Substitutions in a nanobody against a Lachnospiraceae VRR-NUC domain protein

The nanobody covers a patch of helix and strand on its target, a VRR-NUC domain-containing protein from Lachnospiraceae. The patch mixes hydrophobic side chains with both acidic and basic ones. All structures here are computer models, and the effects on binding are predicted from them, not measured.

Target sequence: MIDFEQFKTKAEVIKYLKATKDISCQTTAQAEKYLRAHLPKESYYQDKIIKHIRELIPSSFVWKAAAGPYSRQGIPDICAVVNGRYYGFEVKRPFIGVLSKIQERTILQIRAAGGRAYVVTYPDEVTRILQKEIGGTP

Starting nanobody: EVQLVESGGGVVQPGRSLRLSCAASGFTLSDYKIHWVRQAPGKGLEWIGNIDPYGDTDYNPSLKSLVTISRDDSTNTLYLQMNSLRAEDTAIYYCARINYRDPDDDYWGKGTLVTVSS

Structure prediction before any mutation:
Amino acid sequence: MIDFEQFKTKAEVIKYLKATKDISCQTTAQAEKYLRAHLPKESYYQDKIIKHIRELIPSSFVWKAAAGPYSRQGIPDICAVVNGRYYGFEVKRPFIGVLSKIQERTILQIRAAGGRAYVVTYPDEVTRILQKEIGGTP
Amino acid sequence: EVQLVESGGGVVQPGRSLRLSCAASGFTLSDYKIHWVRQAPGKGLEWIGNIDPYGDTDYNPSLKSLVTISRDDSTNTLYLQMNSLRAEDTAIYYCARINYRDPDDDYWGKGTLVTVSS
């Protein structure tokens, strides 16, 4: 099992895959297909991030956005209230995750309303975003 | 220092056209996706469109027939052409270099006011 977290860029992981004898990836397209098939699904990263926020700031209120026929499109996957402030985290798989146009617009709308919203993949990105909340007063 | 400065706003009559400018300094426009965004009085932000490093544009579907984004790399300047202006187009217009992952790498101009009034 490849530890994909050792790679910092898409180009780096593609080069590794093309050079690895036991992996049948001779082209960039084959390497990209391999990544889509073998990287954890988005829900894996979401679950780690939710757990991380709760451990990092136990006083936070964190939930996953529910999708339904009456749901607003583009709401970030993970929603939180931290020290009275709304945070939205749009979670994307490493290397291959793409931010949709409706997600971009929604992040901008949240920010304009005074909330905070970001694209994240890993818990350390969330830590950096929440850094000022960790030591702050309510 | 990264700066974006909008200009070209003012009072215009309905049905007329207006071209806004966004002068960039401290970075090369063609290295980034740059957005035009507007805010009408008492309303939230409305995304107008963007231009990517390759020169490809993308527009809010509701505005697509009325606006055109272009870039002049020799002057490091972004343009928004607006046609057939209506009263509802009254807003502050911003250009922005937006980083969806890093809150400290988000750059907005101060905006330029466009008032569409008969």

Numbering runs sequentially along each chain, not by an antibody scheme. Each variant is made from and compared with the parent sequence, meaning the best design so far.

The first variant combines H35D in CDR1 with Y100K in CDR3. H35 only grazes target E104, while Y100 lies against target L99, E104, I107, L108 and V119 and shares a backbone hydrogen bond with V119. The pair is predicted to weaken binding greatly, and no reliable pose emerges. A charge among hydrophobic residues may be costly, but the two effects cannot be separated.

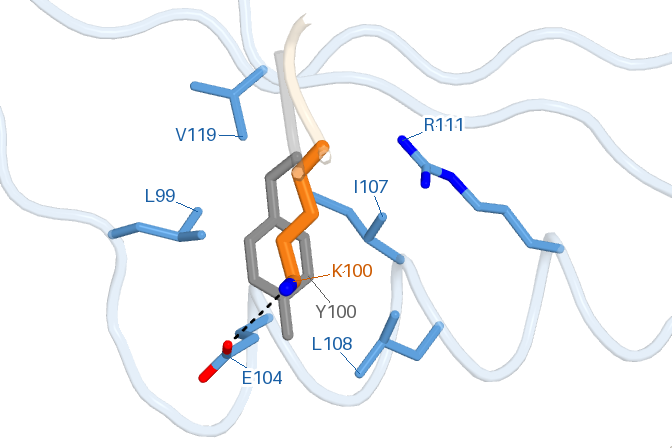
Y100K, with the old side chain gray, the new one orange, and target L99, E104, I107, L108, R111 and V119 blue. These views use one predicted model apiece and draw its polar contacts as dashes; the text counts only contacts that most of the models share.

Y100V replaces the same tyrosine with a small, branched hydrophobe. It is predicted to be neutral, so the parent sequence stays. Valine retains the packing and backbone bond with target V119 and adds a backbone hydrogen bond to R111, while binder R101 loses its hydrogen bond to target T121. Apparently the aromatic ring is dispensable.

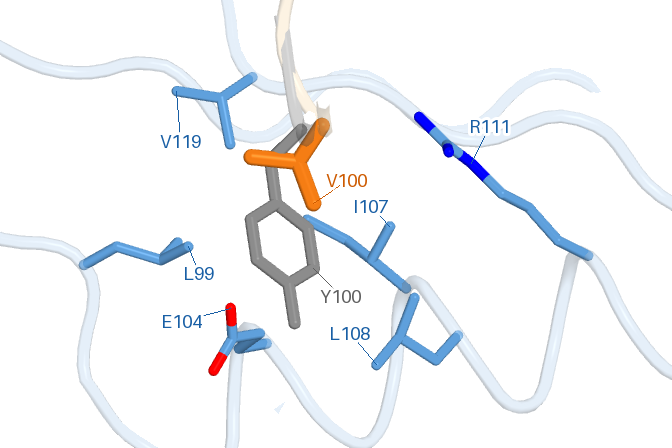
Y100V among target L99, E104, I107, L108, R111 and V119.

N50R changes a CDR2 residue that scarcely reaches target E104. The modelled interaction gets stronger, and R50 is kept. The longer arginine forms a salt bridge with E104, which probably outweighs its proximity to the positive target K101 and the loss of binder D58's bridge to that lysine.

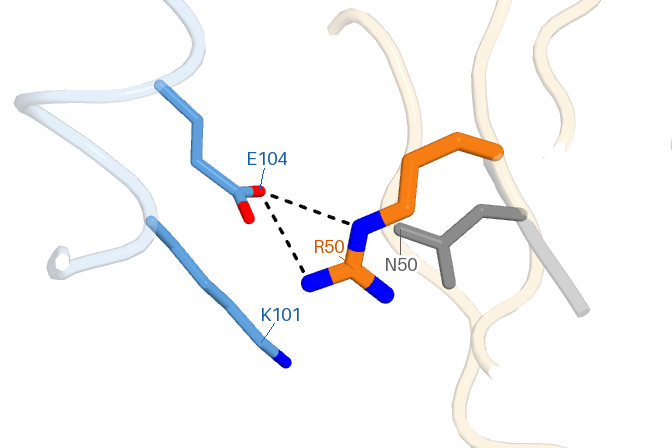
N50R beside target K101 and E104.

The next variant pairs R50N, removing that arginine from target E104, with P103L, which alters a CDR3 proline resting on target Y118. It comes out behind in the prediction. Leucine still meets Y118, but N50 has no stable contact, so the lost salt bridge is a plausible contributor.

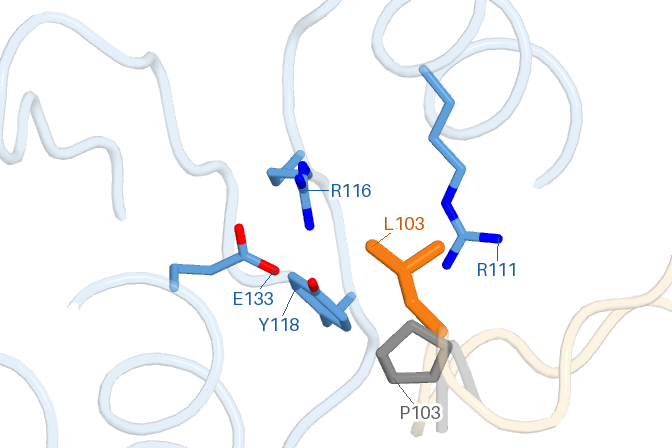
P103L with target R111, R116, Y118 and E133.

H35K and P53T come together. H35 now brushes target L108, and P53 in CDR2 makes no consistent contact. This variant is predicted to bind more tightly, and both substitutions enter the parent sequence. Neither new residue gains a contact, but binder R50 settles against target L108, and binder R101 trades its hydrogen bond to T121 for a backbone hydrogen bond to target R128. The benefit may be indirect and cannot be assigned to either substitution.

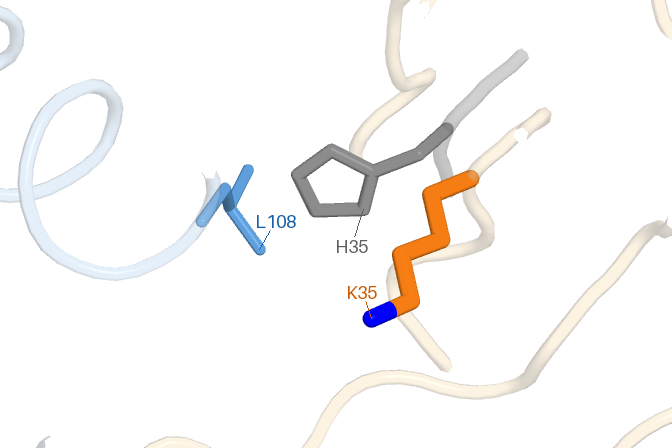
H35K near target L108.

K33Q neutralizes a CDR1 lysine that forms a salt bridge with target E104. It is predicted to be strongly deleterious. Glutamine hardly reaches E104, and binder R50, D58 and N99 lose contacts with target L108, R105 and R111, respectively, although other polar contacts appear. The lysine's charge probably helps position the whole binder.

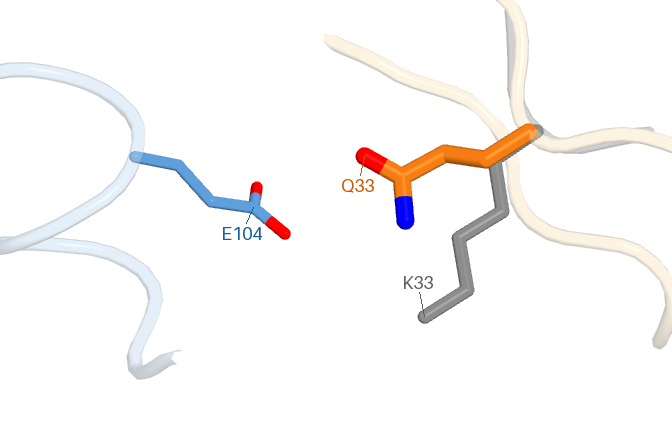
K33Q near target E104, with the old binder laid onto the new pose.

R50N, now on its own, removes an arginine that bridges to target E104 and leans on L108. The modelled interaction gets much weaker. Asparagine finds no lasting partner, and although binder K35 picks up a bridge to E104, it seems unable to replace arginine's combination of charge and packing.

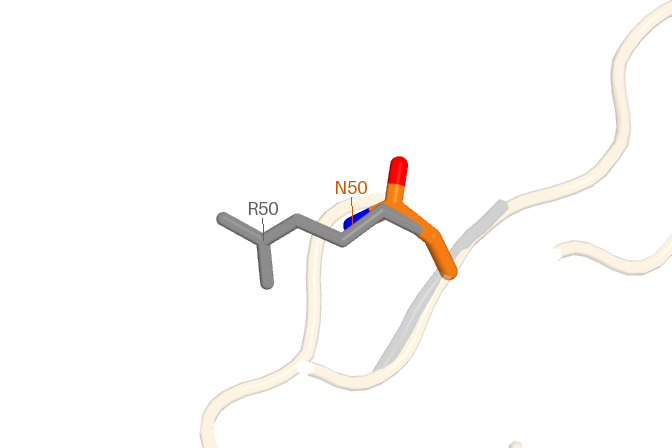
R50N, with the old binder laid onto the new pose and no target residue close enough to draw.

R101H alters a CDR3 arginine that rests on target V119, pairs with E125 and makes a backbone hydrogen bond to R128. Binding is predicted to weaken. Histidine stays against V119 and hydrogen bonds to its backbone, but it is shorter and mostly uncharged, and the missing E125 bridge is the likely cost.

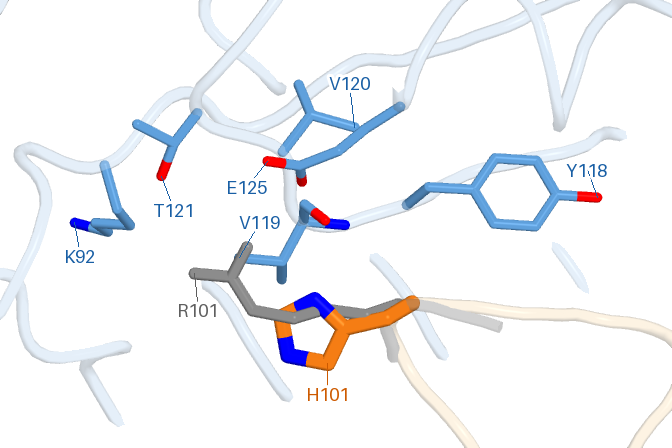
R101H with target K92, Y118, V119, V120, T121 and E125.

R101E reverses the charge facing target E125. This variant comes out far behind in the prediction and has no dependable pose. Repulsion between the two carboxylates is a reasonable explanation.

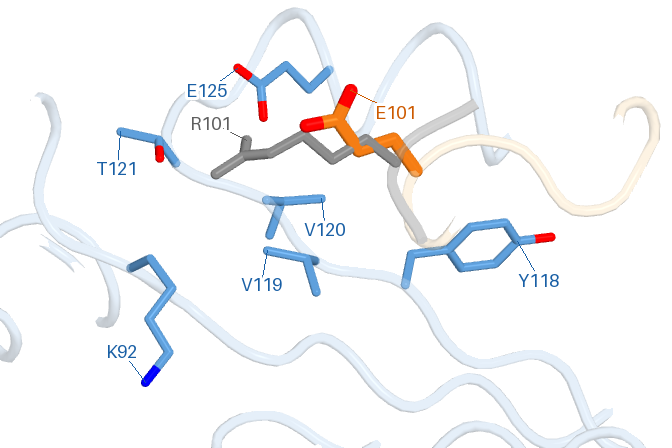
R101E with target K92, Y118, V119, V120, T121 and E125.

D102N and P103L change neighbors in CDR3, where D102 forms a salt bridge with target R128 and P103 sits against Y118 and I129. Together they are predicted to weaken binding sharply. The complex cannot be modelled with confidence, so losses of charge pairing and loop shape are only candidate causes.

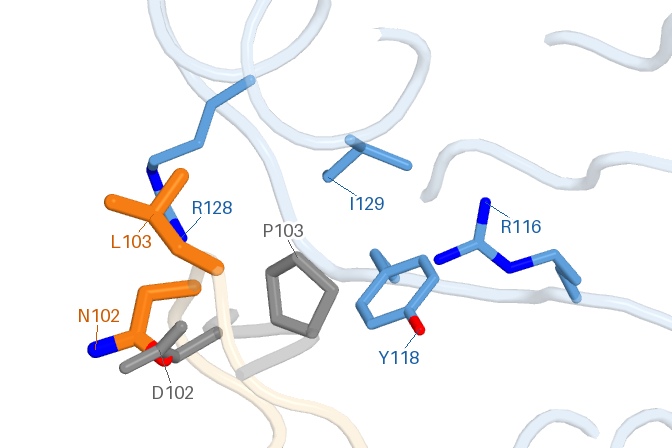
P103L and D102N laid onto the earlier design's pose, with target R116, Y118, R128 and I129.

P103L alone replaces the proline on target Y118 and I129 while leaving binder D102 intact. The variant is predicted to bind far more weakly. Leucine keeps Y118 but loses I129, suggesting that proline's compact ring or its restraint of the backbone matters more than hydrophobic bulk.

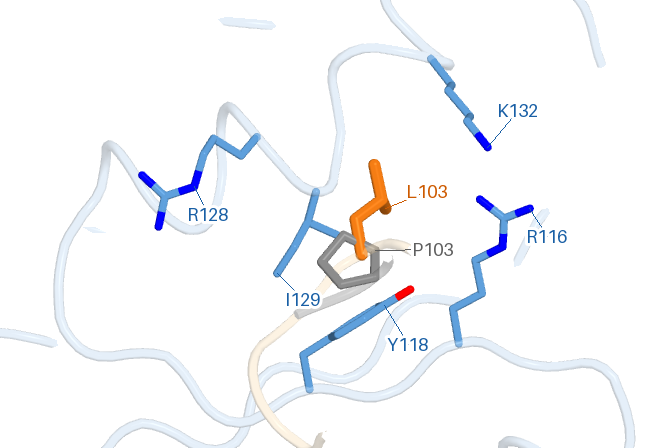
P103L among target R116, Y118, R128, I129 and K132.

D58P in CDR2 is combined with I98E in CDR3. D58 pairs with target R105, and I98 lies against L108. The combination is predicted to be highly deleterious, leaving no trustworthy pose. Either removing the salt bridge or putting an acid beside leucine could be responsible.

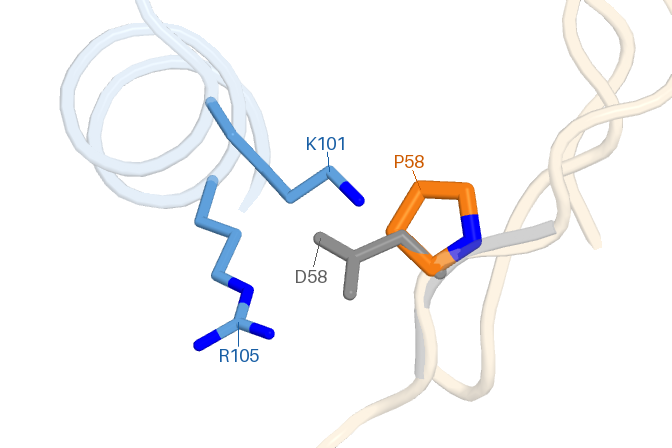
D58P laid onto the earlier design's pose, with target K101 and R105.

R101K keeps the positive charge of the arginine that contacts target V119, E125 and R128. The modelled interaction gets far weaker. Lysine preserves the E125 bridge but loses the other contacts, while binder P103 gains one with target R111. Charge alone appears insufficient, though the contacts do not explain why lysine costs more than histidine.

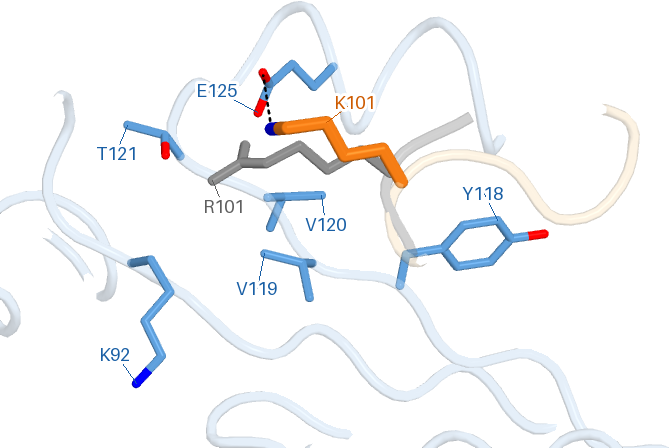
R101K with target K92, Y118, V119, V120, T121 and E125.

I98Y puts an aromatic ring where isoleucine meets target L108. It is predicted to weaken binding substantially. Tyrosine still touches L108 and hydrogen bonds to target E104, but binder K33 loses its E104 bridge and binder Y100 comes off L108. The larger side chain probably crowds out more valuable interactions.

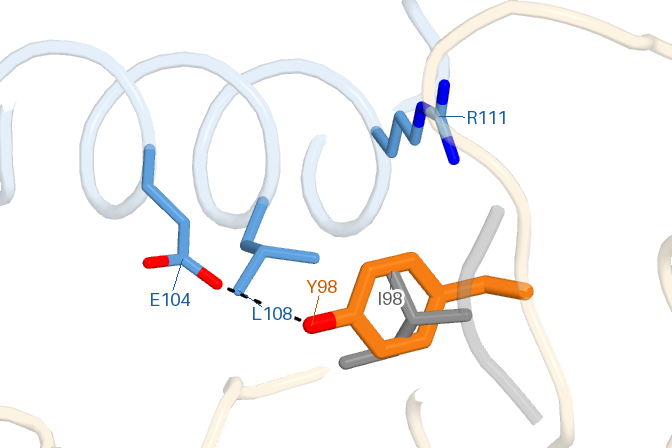
I98Y beside target E104, L108 and R111.

Y100G removes the side chain spanning target L99, E104, I107, L108 and V119, which by now also hydrogen bonds to E104. The prediction puts it far behind, with no convincing pose. Since valine is tolerated in the starting design, the position may need some hydrophobic packing or a less flexible backbone than glycine gives.

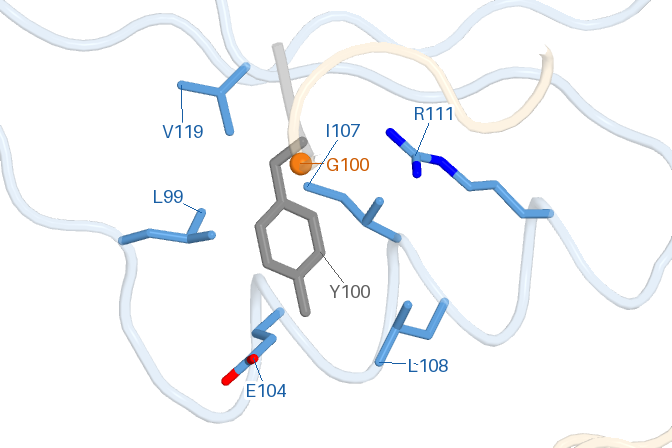
Y100G laid onto the earlier design's pose, with target L99, E104, I107, L108, R111 and V119.

I34M changes a CDR1 residue with no persistent target contact. It is predicted to strengthen binding and joins the parent sequence. Methionine makes no stable contact either, and binder R101 loses its backbone bond to target R128, so the contacts do not explain the gain. This position usually faces the nanobody core, where repacking might adjust its neighbors.

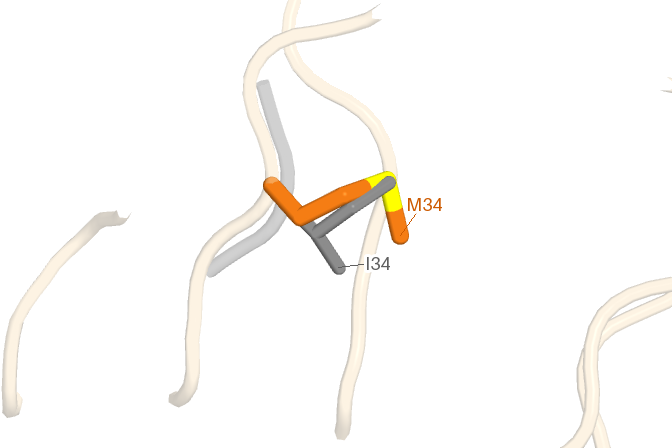
I34M, with no target residue close enough to draw.

D58W exchanges the aspartate paired with target R105 for tryptophan. This variant is predicted to bind much more weakly, and its placement is uncertain. Lost charge pairing, added bulk or both could account for that.

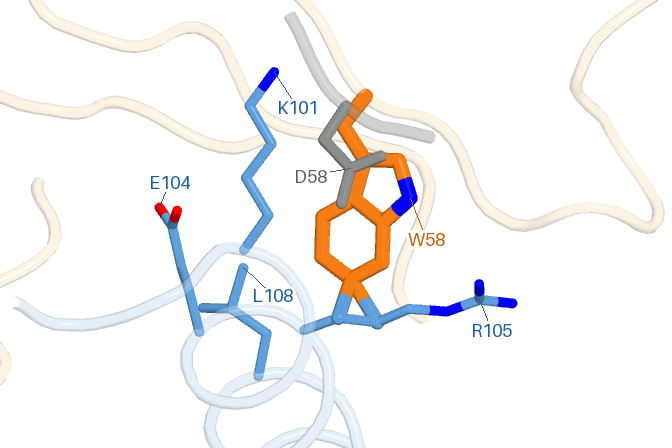
D58W with target K101, E104, R105 and L108.

The best design overall carries I34M, H35K, N50R and P53T, and is predicted to bind far more tightly than the start, with a confidently modelled interface.

Final nanobody: EVQLVESGGGVVQPGRSLRLSCAASGFTLSDYKMKWVRQAPGKGLEWIGRIDTYGDTDYNPSLKSLVTISRDDSTNTLYLQMNSLRAEDTAIYYCARINYRDPDDDYWGKGTLVTVSS

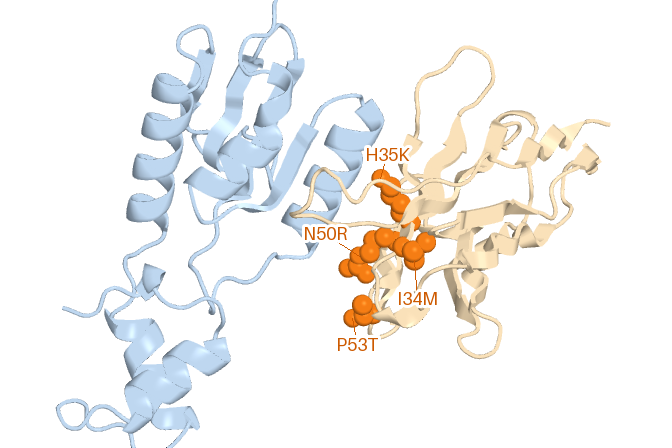
The whole final complex, with the target pale blue, the binder pale orange and the side chains that differ from the start as orange spheres.

The predictions favor a binder that meets target E104 with long, positive side chains at K33 and R50. They also favor arginine at 101, reaching both target V119 and E125, and probably acids at 58 and 102 facing target R105 and R128, although D102 is never changed alone. Target L108 is covered by binder W47, R50, I98 and Y100. Isoleucine suits 98, tyrosine or valine suits 100, with its backbone bonded to target V119, and proline suits 103 against target Y118 and I129.

The predictions argue against neutralizing or reversing those charges, adding bulk at 58, 98 or 103, and placing glycine at 100. Charged residues at 98 and 100 also look unfavorable, though that evidence comes only from paired substitutions.